# Shaping a nanobody against a DUF5615 protein

The target is a DUF5615 domain-containing protein from the Patescibacteria group, and the binder is a 122-residue nanobody.

The target sequence, possibly one domain of the full protein: MKRCKLLLDENLPPRTKFTRLNNRFNIKHIVHDYHKSGISDREIFKVAERQERIILTLNERDFIGNSRRKSGLIGLSPNLSTEDIDKKVTSILTKHKKCYLIGKFIHVGKNNL

The starting nanobody: QVQLVESGGGLVQAGGSLRLSCAASGRTSSISVIGWFRQAPGKERDIVAAIFFEDDSTYYADSVKGRFTISRDNAKNTVYLQMNSLKPEDTAVYYCNALGSGSYWDDYGGSWGQGTQVTVSS

This is the structural model for those sequences.
Amino acid sequence: MKRCKLLLDENLPPRTKFTRLNNRFNIKHIVHDYHKSGISDREIFKVAERQERIILTLNERDFIGNSRRKSGLIGLSPNLSTEDIDKKVTSILTKHKKCYLIGKFIHVGKNNL
Amino acid sequence: QVQLVESGGGLVQAGGSLRLSCAASGRTSSISVIGWFRQAPGKERDIVAAIFFEDDSTYYADSVKGRFTISRDNAKNTVYLQMNSLKPEDTAVYYCNALGSGSYWDDYGGSWGQGTQVTVSS
């Protein structure tokens, strides 16, 4: 029974800027932890699948088409602050003890909180 | 809660066109994204197009780019999928679904409707 693990894409701050997430969940950043900058969306998805990580991304349009992929996706509205992302994503991941996001696409925006 | 109803499907010859409608009712102000999906027999349901309500930006699957256009009419709470240059491979049941913030496509408790059948004959 595993909690969700995250893979932060290139355009997000390092994992240490997400204090709530970093303290509660296993999160890694594609550039700052895996040293893979400038790689394609398909390559990021392969890393996420192999690592069993949910992708956290500001580029949800490019990734929304992966709804049937093995890894899940959390797409973030560009209007969110780092603090908003930390709070909202932490809330989503703590809804269940077991990760329920594999194979799912979740949109996170400013509205509906 | 949000209710979505698909319409506009039918039988059409290859090369033809159809326009699908996704009519939304209920708490439509909570909608952030509407996506069109399709499911052929024995296959999983795949997204083909989506529209993001924040800025009207769109997504298209590679298999439909240049042929399908998603749009919305806010006055009618309706999202359309214009399907041109249809191919037999486009034959499927087509569904729409909606996301709010913090939800996923299946979060609406079986919100997938009956869909609308599109059949493209060669």

The site combines a target helix carrying Glu60, Arg61 and Ile64 with a strand from Lys104 to Val108 and the loop that follows it. The nanobody starts with its CDR2 loop against the helix, CDR3 along the strand and CDR1 beside target His107. Numbering runs sequentially along each chain, not by an antibody scheme. All structures and outcomes here are computed predictions, untested by experiment.

## CDR1 and CDR2 side chains

What does S32E/E54S do? In CDR1, Ser32 only grazes target His107 and Asn112, while Glu54 in CDR2 hydrogen-bonds to target Ser77. The design scores above the start and becomes the running best. Glu32 lies against target Gly109 and hydrogen-bonds to His107, Asn111 and the backbone of Lys110 and Asn111. CDR3 gains backbone bonds too, while Ser54 makes little contact. Glutamate's longer reach is the likely benefit, though this pair alone cannot show it.

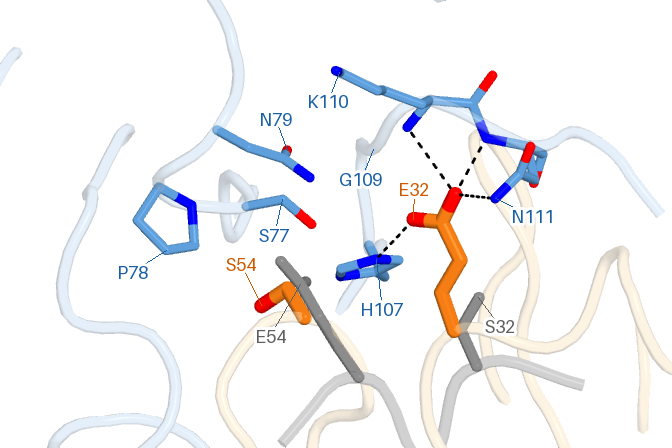
S32E/E54S near target Ser77, His107 and Asn111, with old side chains in gray, new ones in orange and target residues in blue. The close-ups each come from a single predicted structure, whose polar contacts are dashed; only those that persist from model to model count as bonds in the text.

What if E32S restores the serine, removing the glutamate that bonds to target His107 and Asn111? The result scores far below the running best, with no reliable binding pose. Since Ser54 stays in place, this points to Glu32 as the useful half of the earlier pair.

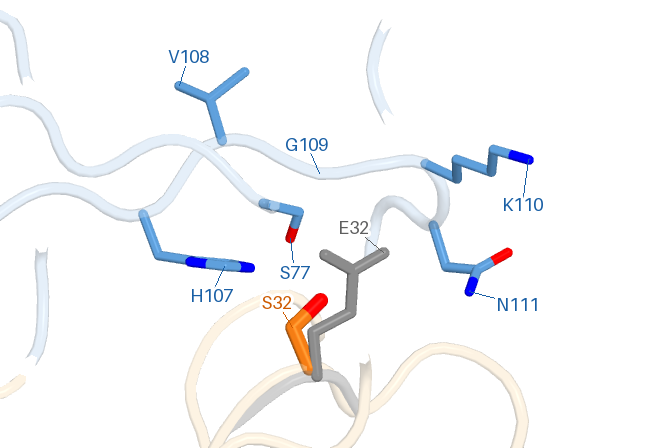
E32S laid onto the earlier design's pose, beside target His107 through Asn111.

## CDR3 along the strand

How does S103G fare, at a CDR3 serine whose backbone bonds to that of target His107? It scores above the running best and is carried forward. Gly103 keeps the bond, binder Trp105 now pairs its backbone with target Phe105, and framework Arg45 gains a backbone bond to target Arg68. Binder Ser57 eases off target Arg61. Glycine's flexibility may let CDR3 settle more closely along the strand.

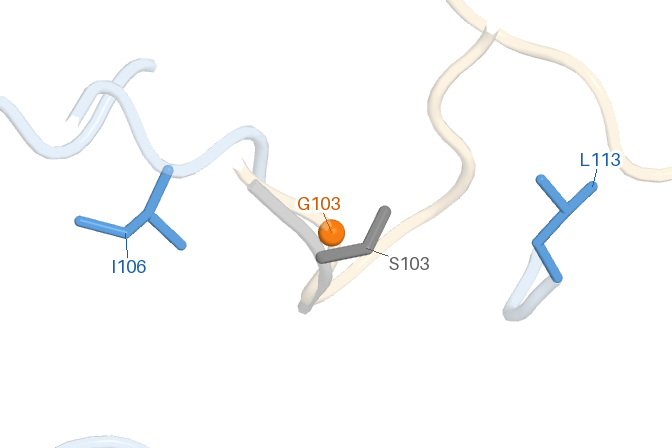
S103G, shown with target Ile106 and Leu113.

Next door, Tyr104 rests on target Lys104 and Ile106, so what follows from Y104V? The design scores about level with the running best, and tyrosine stays. Valine touches the same residues, suggesting that a small hydrophobic side chain can do this job without a ring.

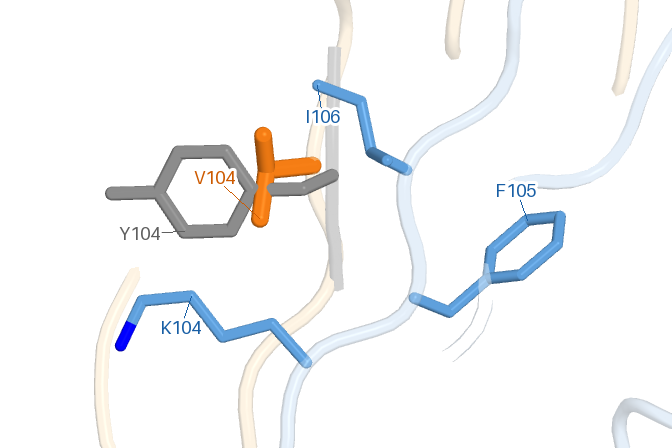
Y104V beside target Lys104, Phe105 and Ile106.

## CDR2 and the helix

What happens with Y59L/Y108K? In CDR2, Tyr59 covers target Arg61, Ile64 and Gly65, while Tyr108 in CDR3 has no lasting contact. This pair scores far below the running best. Leu59 misses target Gly65, Lys108 finds no partner, and binder Trp105 and Arg45 lose touch with target Ile64 and Arg68, respectively. Leucine may cover the helix less well than a flat ring, but an effect of Lys108 cannot be excluded.

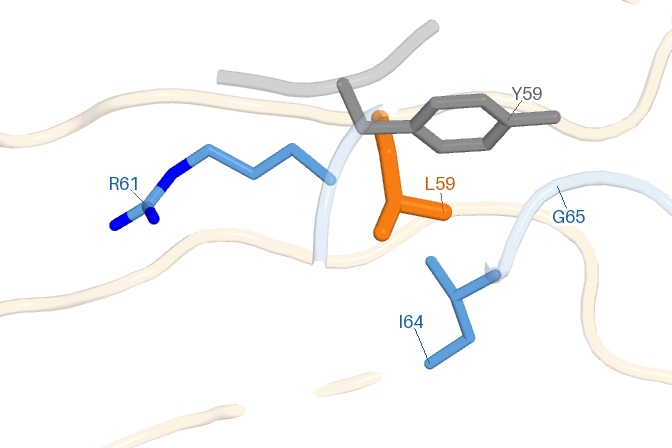
Y59L with target Arg61, Ile64 and Gly65.

And S57K, which lengthens a CDR2 serine that only brushes target Arg61? It scores below the running best. Lys57 does lie against that arginine, but binder Arg45 loses its bond to target Arg68. Bringing positive charges together plausibly costs more than the contact returns.

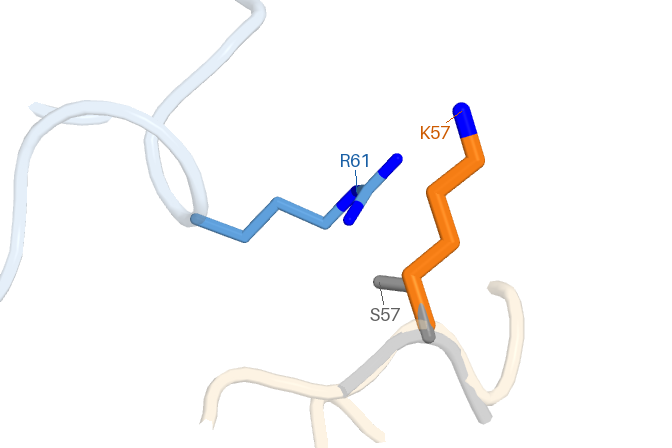
S57K next to target Arg61.

What comes of trimming both Tyr59, on target Arg61, Ile64 and Gly65, and Tyr104, on target Lys104 and Ile106, with Y59F/Y104G? The design scores far below the running best and cannot be placed with confidence. Phenylalanine lacks only the hydroxyl, whereas glycine removes a whole side chain and loosens the backbone. The latter seems the larger disturbance, but either could be responsible.

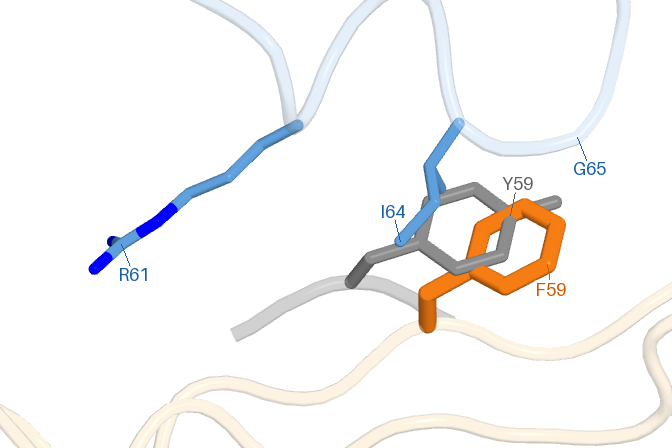
Y59F alongside target Arg61, Ile64 and Gly65.

## Around target His107

Where does E32N/G103S land? Glu32 bonds to target His107 and the following loop, and binder Gly103 pairs with the His107 backbone. The design scores far below the running best, with no dependable pose. Restoring Ser103 undoes an earlier gain, but that serine was compatible with a well-defined complex, so the shorter, uncharged Asn32 probably adds to the loss.

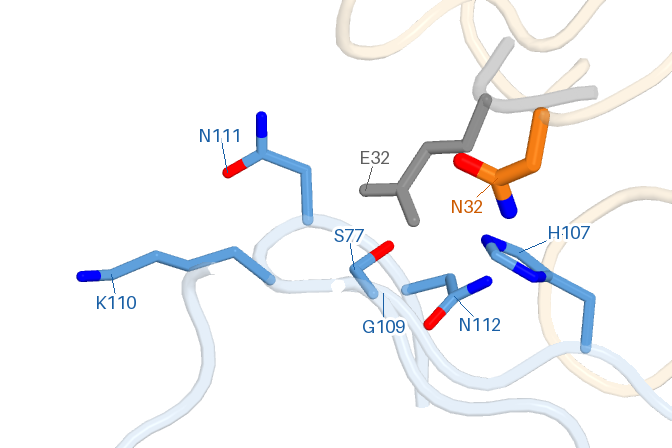
E32N near target His107, Gly109, Lys110 and Asn111.

How about Y59R/L99V, which alters binder Tyr59, lying on the target helix, and CDR3's Leu99, on target Phe105 and His107? The combination scores far below the running best, and its placement is uncertain. Arg59 might be repelled by target Arg61, and valine might fall short of the strand; their effects cannot be separated.

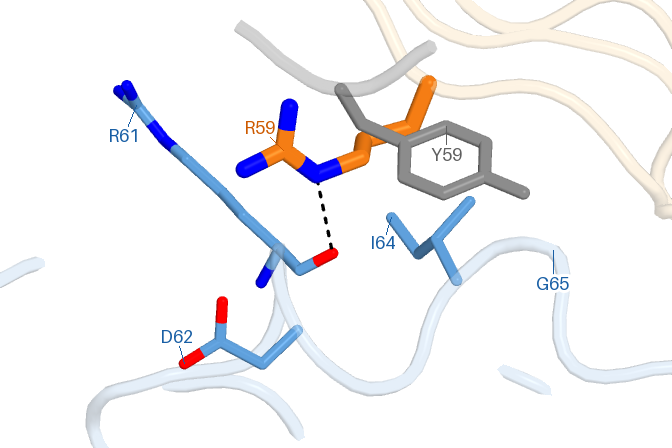
Y59R with target Arg61, Asp62, Ile64 and Gly65.

What does E32D do, keeping the charge but shortening the side chain that spans target His107 to Asn111? It scores far below the running best. Asp32 still hydrogen-bonds to target His107 and Asn111, but loses the bonds to the loop's backbone and the close fit against Gly109 and Asn111. Binder Arg27 and Ser30 also release the backbone of target Asn112. Charge alone appears insufficient here without glutamate's extra methylene.

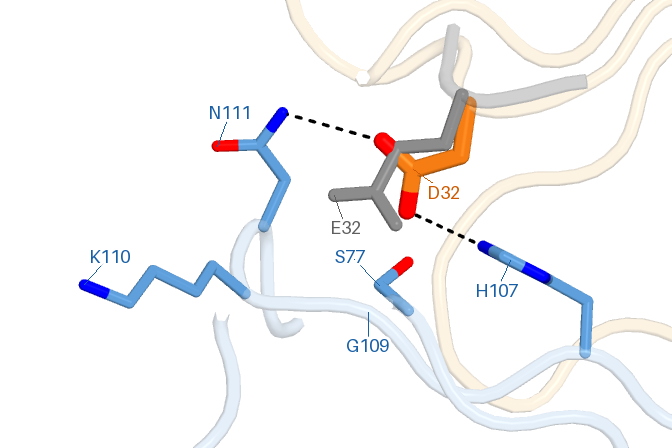
E32D beside target His107, Gly109, Lys110 and Asn111.

## CDR3 and its CDR2 neighbors

What is the effect of G100K/D107P in CDR3? Gly100 skims target His107, Asn111 and Leu113, while Asp107 forms a salt bridge with target Arg68. The design scores above the running best, and both mutations are kept. Lys100 only grazes target His107, and Pro107 does likewise with target Gly103. Binder Ser101 gains a bond to the backbone of target Asn111, but the salt bridge and some CDR1 contacts disappear. The contacts do not readily explain the gain; perhaps replacing a glycine and adding a proline steadies the loop.

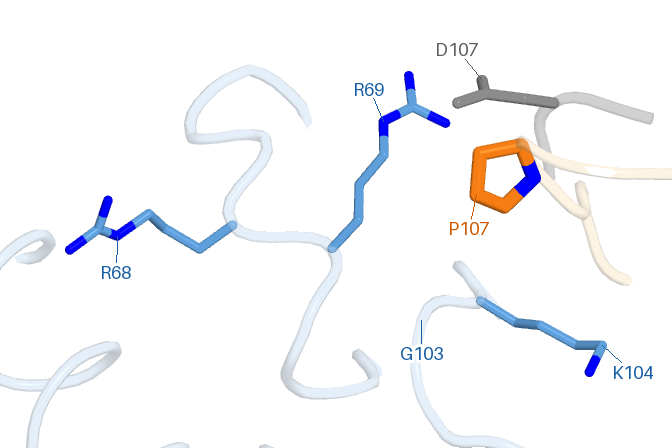
D107P near target Arg68, Arg69, Gly103 and Lys104.

How does the interface respond to S57W/G102S? Ser57 now rests on target Arg61, and Gly102 pairs with the backbone of target His107. This design scores below the running best. Both contacts survive and Ser102 reaches target Ile92, but binder Glu32 loses its contact with target Gly109 and its bond to the Asn111 backbone. Added bulk at either position may shift CDR1 off that loop.

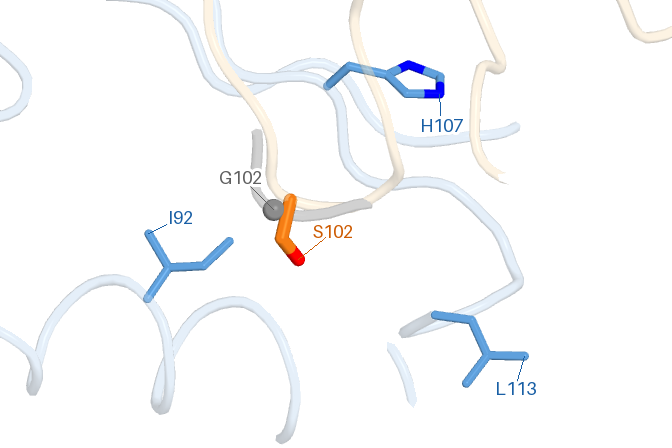
G102S with target Ile92, His107 and Leu113.

What happens when Y59Q/W105L replaces two aromatic residues? Tyr59 lies on target Ile64 and Gly65, while Trp105 bridges target Ile64 and Phe105 and pairs with the latter's backbone. The pair scores far below the running best, leaving the binder's position unresolved. Both rings cover target Ile64, so exposing that hydrophobic patch is a plausible cause, though neither mutation can be singled out.

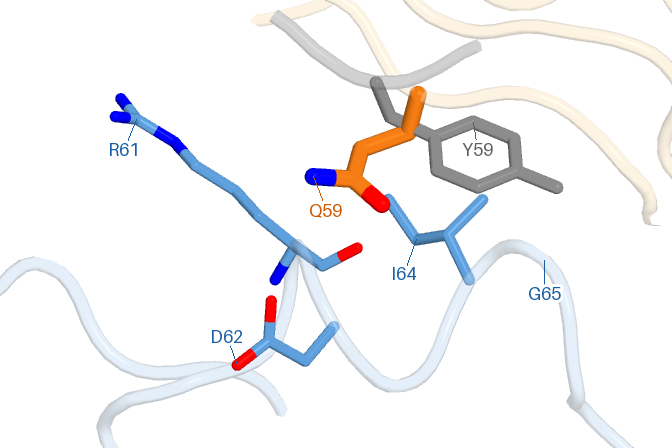
Y59Q beside target Arg61, Asp62, Ile64 and Gly65.

## The target strand and the loop beyond it

What about S101A? Ser101 nestles against target Gly109 and Asn111 and hydrogen-bonds to their backbone. With this mutation alone, the design scores far below the running best and has no convincing pose. Alanine differs only by the missing hydroxyl, so that group probably anchors CDR3 to the target loop.

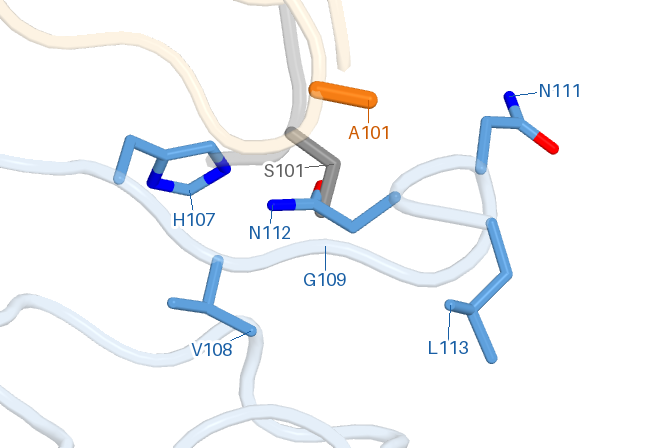
S101A near target His107, Gly109, Asn111 and Asn112.

How does Y104W/P107W compare? Binder Tyr104 rests on target Tyr100, Lys104 and Ile106, while Pro107 just brushes target Gly103. The result scores about level with the running best, so neither mutation is kept. Trp104 retains target Lys104 and Ile106, and Trp107 spreads over target Ile64, Arg68, Gly103 and Phe105 and hydrogen-bonds to Ser67. The contacts do not explain why this wider footprint brings no gain, but proline does not appear essential at 107.

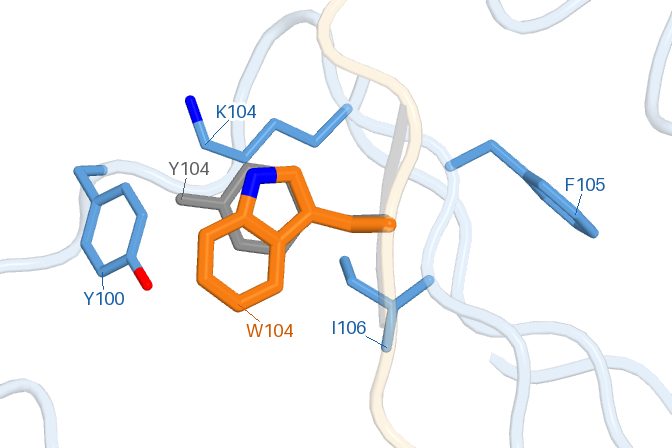
Y104W with target Tyr100, Lys104, Phe105 and Ile106.

What follows from G102A/W105M? Gly102 pairs with the backbone of target His107, and Trp105 covers target Ile64 and Phe105. This design scores far below the running best, and no trustworthy complex emerges. A methyl group at 102 may restrict a backbone that needs glycine's freedom, or flexible methionine may be a poor substitute for the broad indole ring.

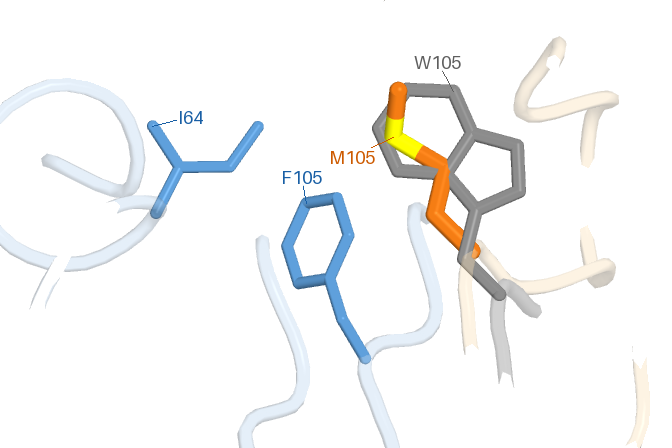
W105M next to target Ile64 and Phe105.

Where does E32W/S101P fall, changing two residues that hydrogen-bond to the target loop around Asn111? It scores far below the running best. Trp32 merely leans on target His107 and Pro101 on target Asn112, while binder Val33, Leu99 and Gly103 lose contacts with His107. Neither replacement reproduces the old hydrogen bonds, which probably loosens the fit along the strand as well.

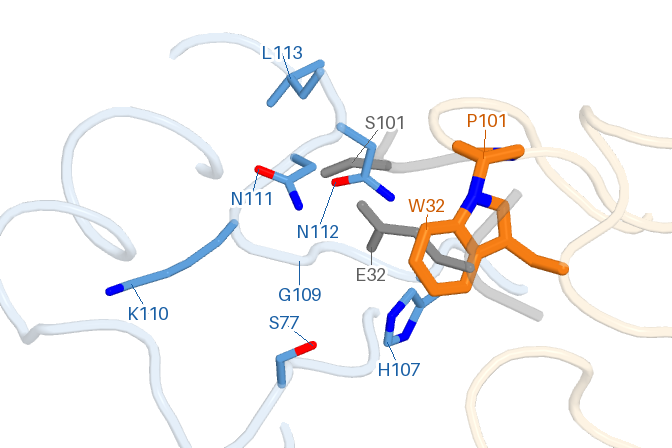
E32W/S101P among target His107, Gly109, Asn111 and Asn112.

And what does T58E/D106G do? Thr58 in CDR2 only skims target Arg61, whereas Asp106 in CDR3 forms a salt bridge with target Lys104. The combination scores far below the running best, without a credible pose. Losing the bridge and making CDR3 more flexible could account for this, though Glu58 may also contribute.

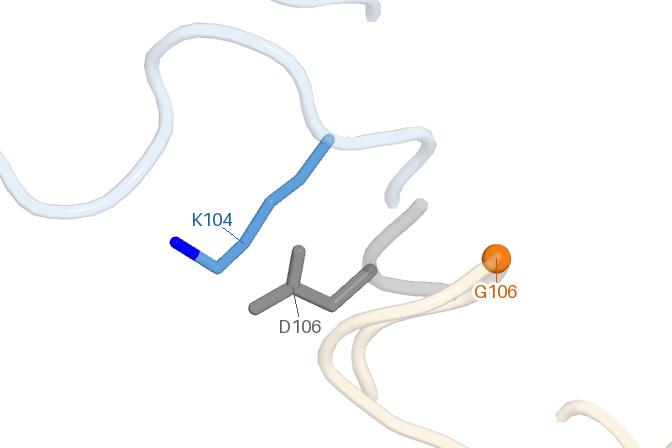
D106G laid onto the earlier design's pose, beside target Lys104.

## The whole interface

The best design overall carries S32E/E54S/G100K/S103G/D107P. It scores far above the start, and its interface is predicted with confidence.

Its sequence: QVQLVESGGGLVQAGGSLRLSCAASGRTSSIEVIGWFRQAPGKERDIVAAIFFSDDSTYYADSVKGRFTISRDNAKNTVYLQMNSLKPEDTAVYYCNALKSGGYWDPYGGSWGQGTQVTVSS

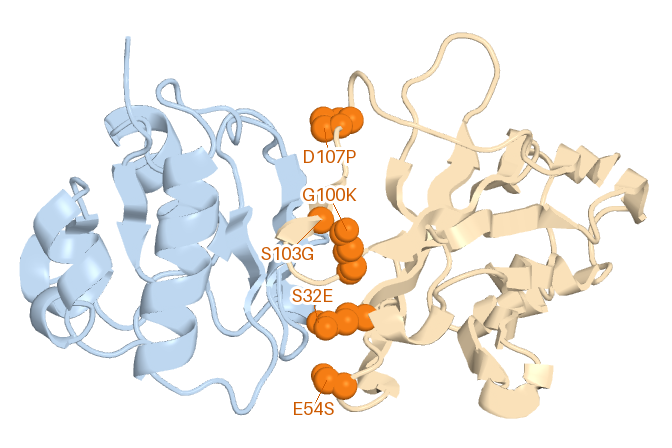
The final complex, with the target in pale blue, the binder in pale orange and the side chains that differ from the start as orange spheres.

The predictions favor a binder that pairs its CDR3 backbone with the target strand and holds the following loop with precise hydrogen bonds. Single mutations make the clearest case for binder Glu32, whose length appears to matter, Ser101 with its hydroxyl, and glycine at 103. Binder position 104 is more forgiving, accepting valine in place of tyrosine.

They also favor keeping binder Tyr59 and Trp105 as aromatic cover for target Ile64, hydrophobic Leu99 and small Gly102 on the strand, and acidic Asp106 opposite target Lys104, although that evidence comes only from paired mutations. Lys100 and Pro107 help as a pair, for reasons the contacts leave open. The changes to avoid are shortening Glu32, removing the Ser101 hydroxyl and placing a positive charge beside target Arg61, and a bulkier side chain that adds contacts is no assurance of better predicted binding.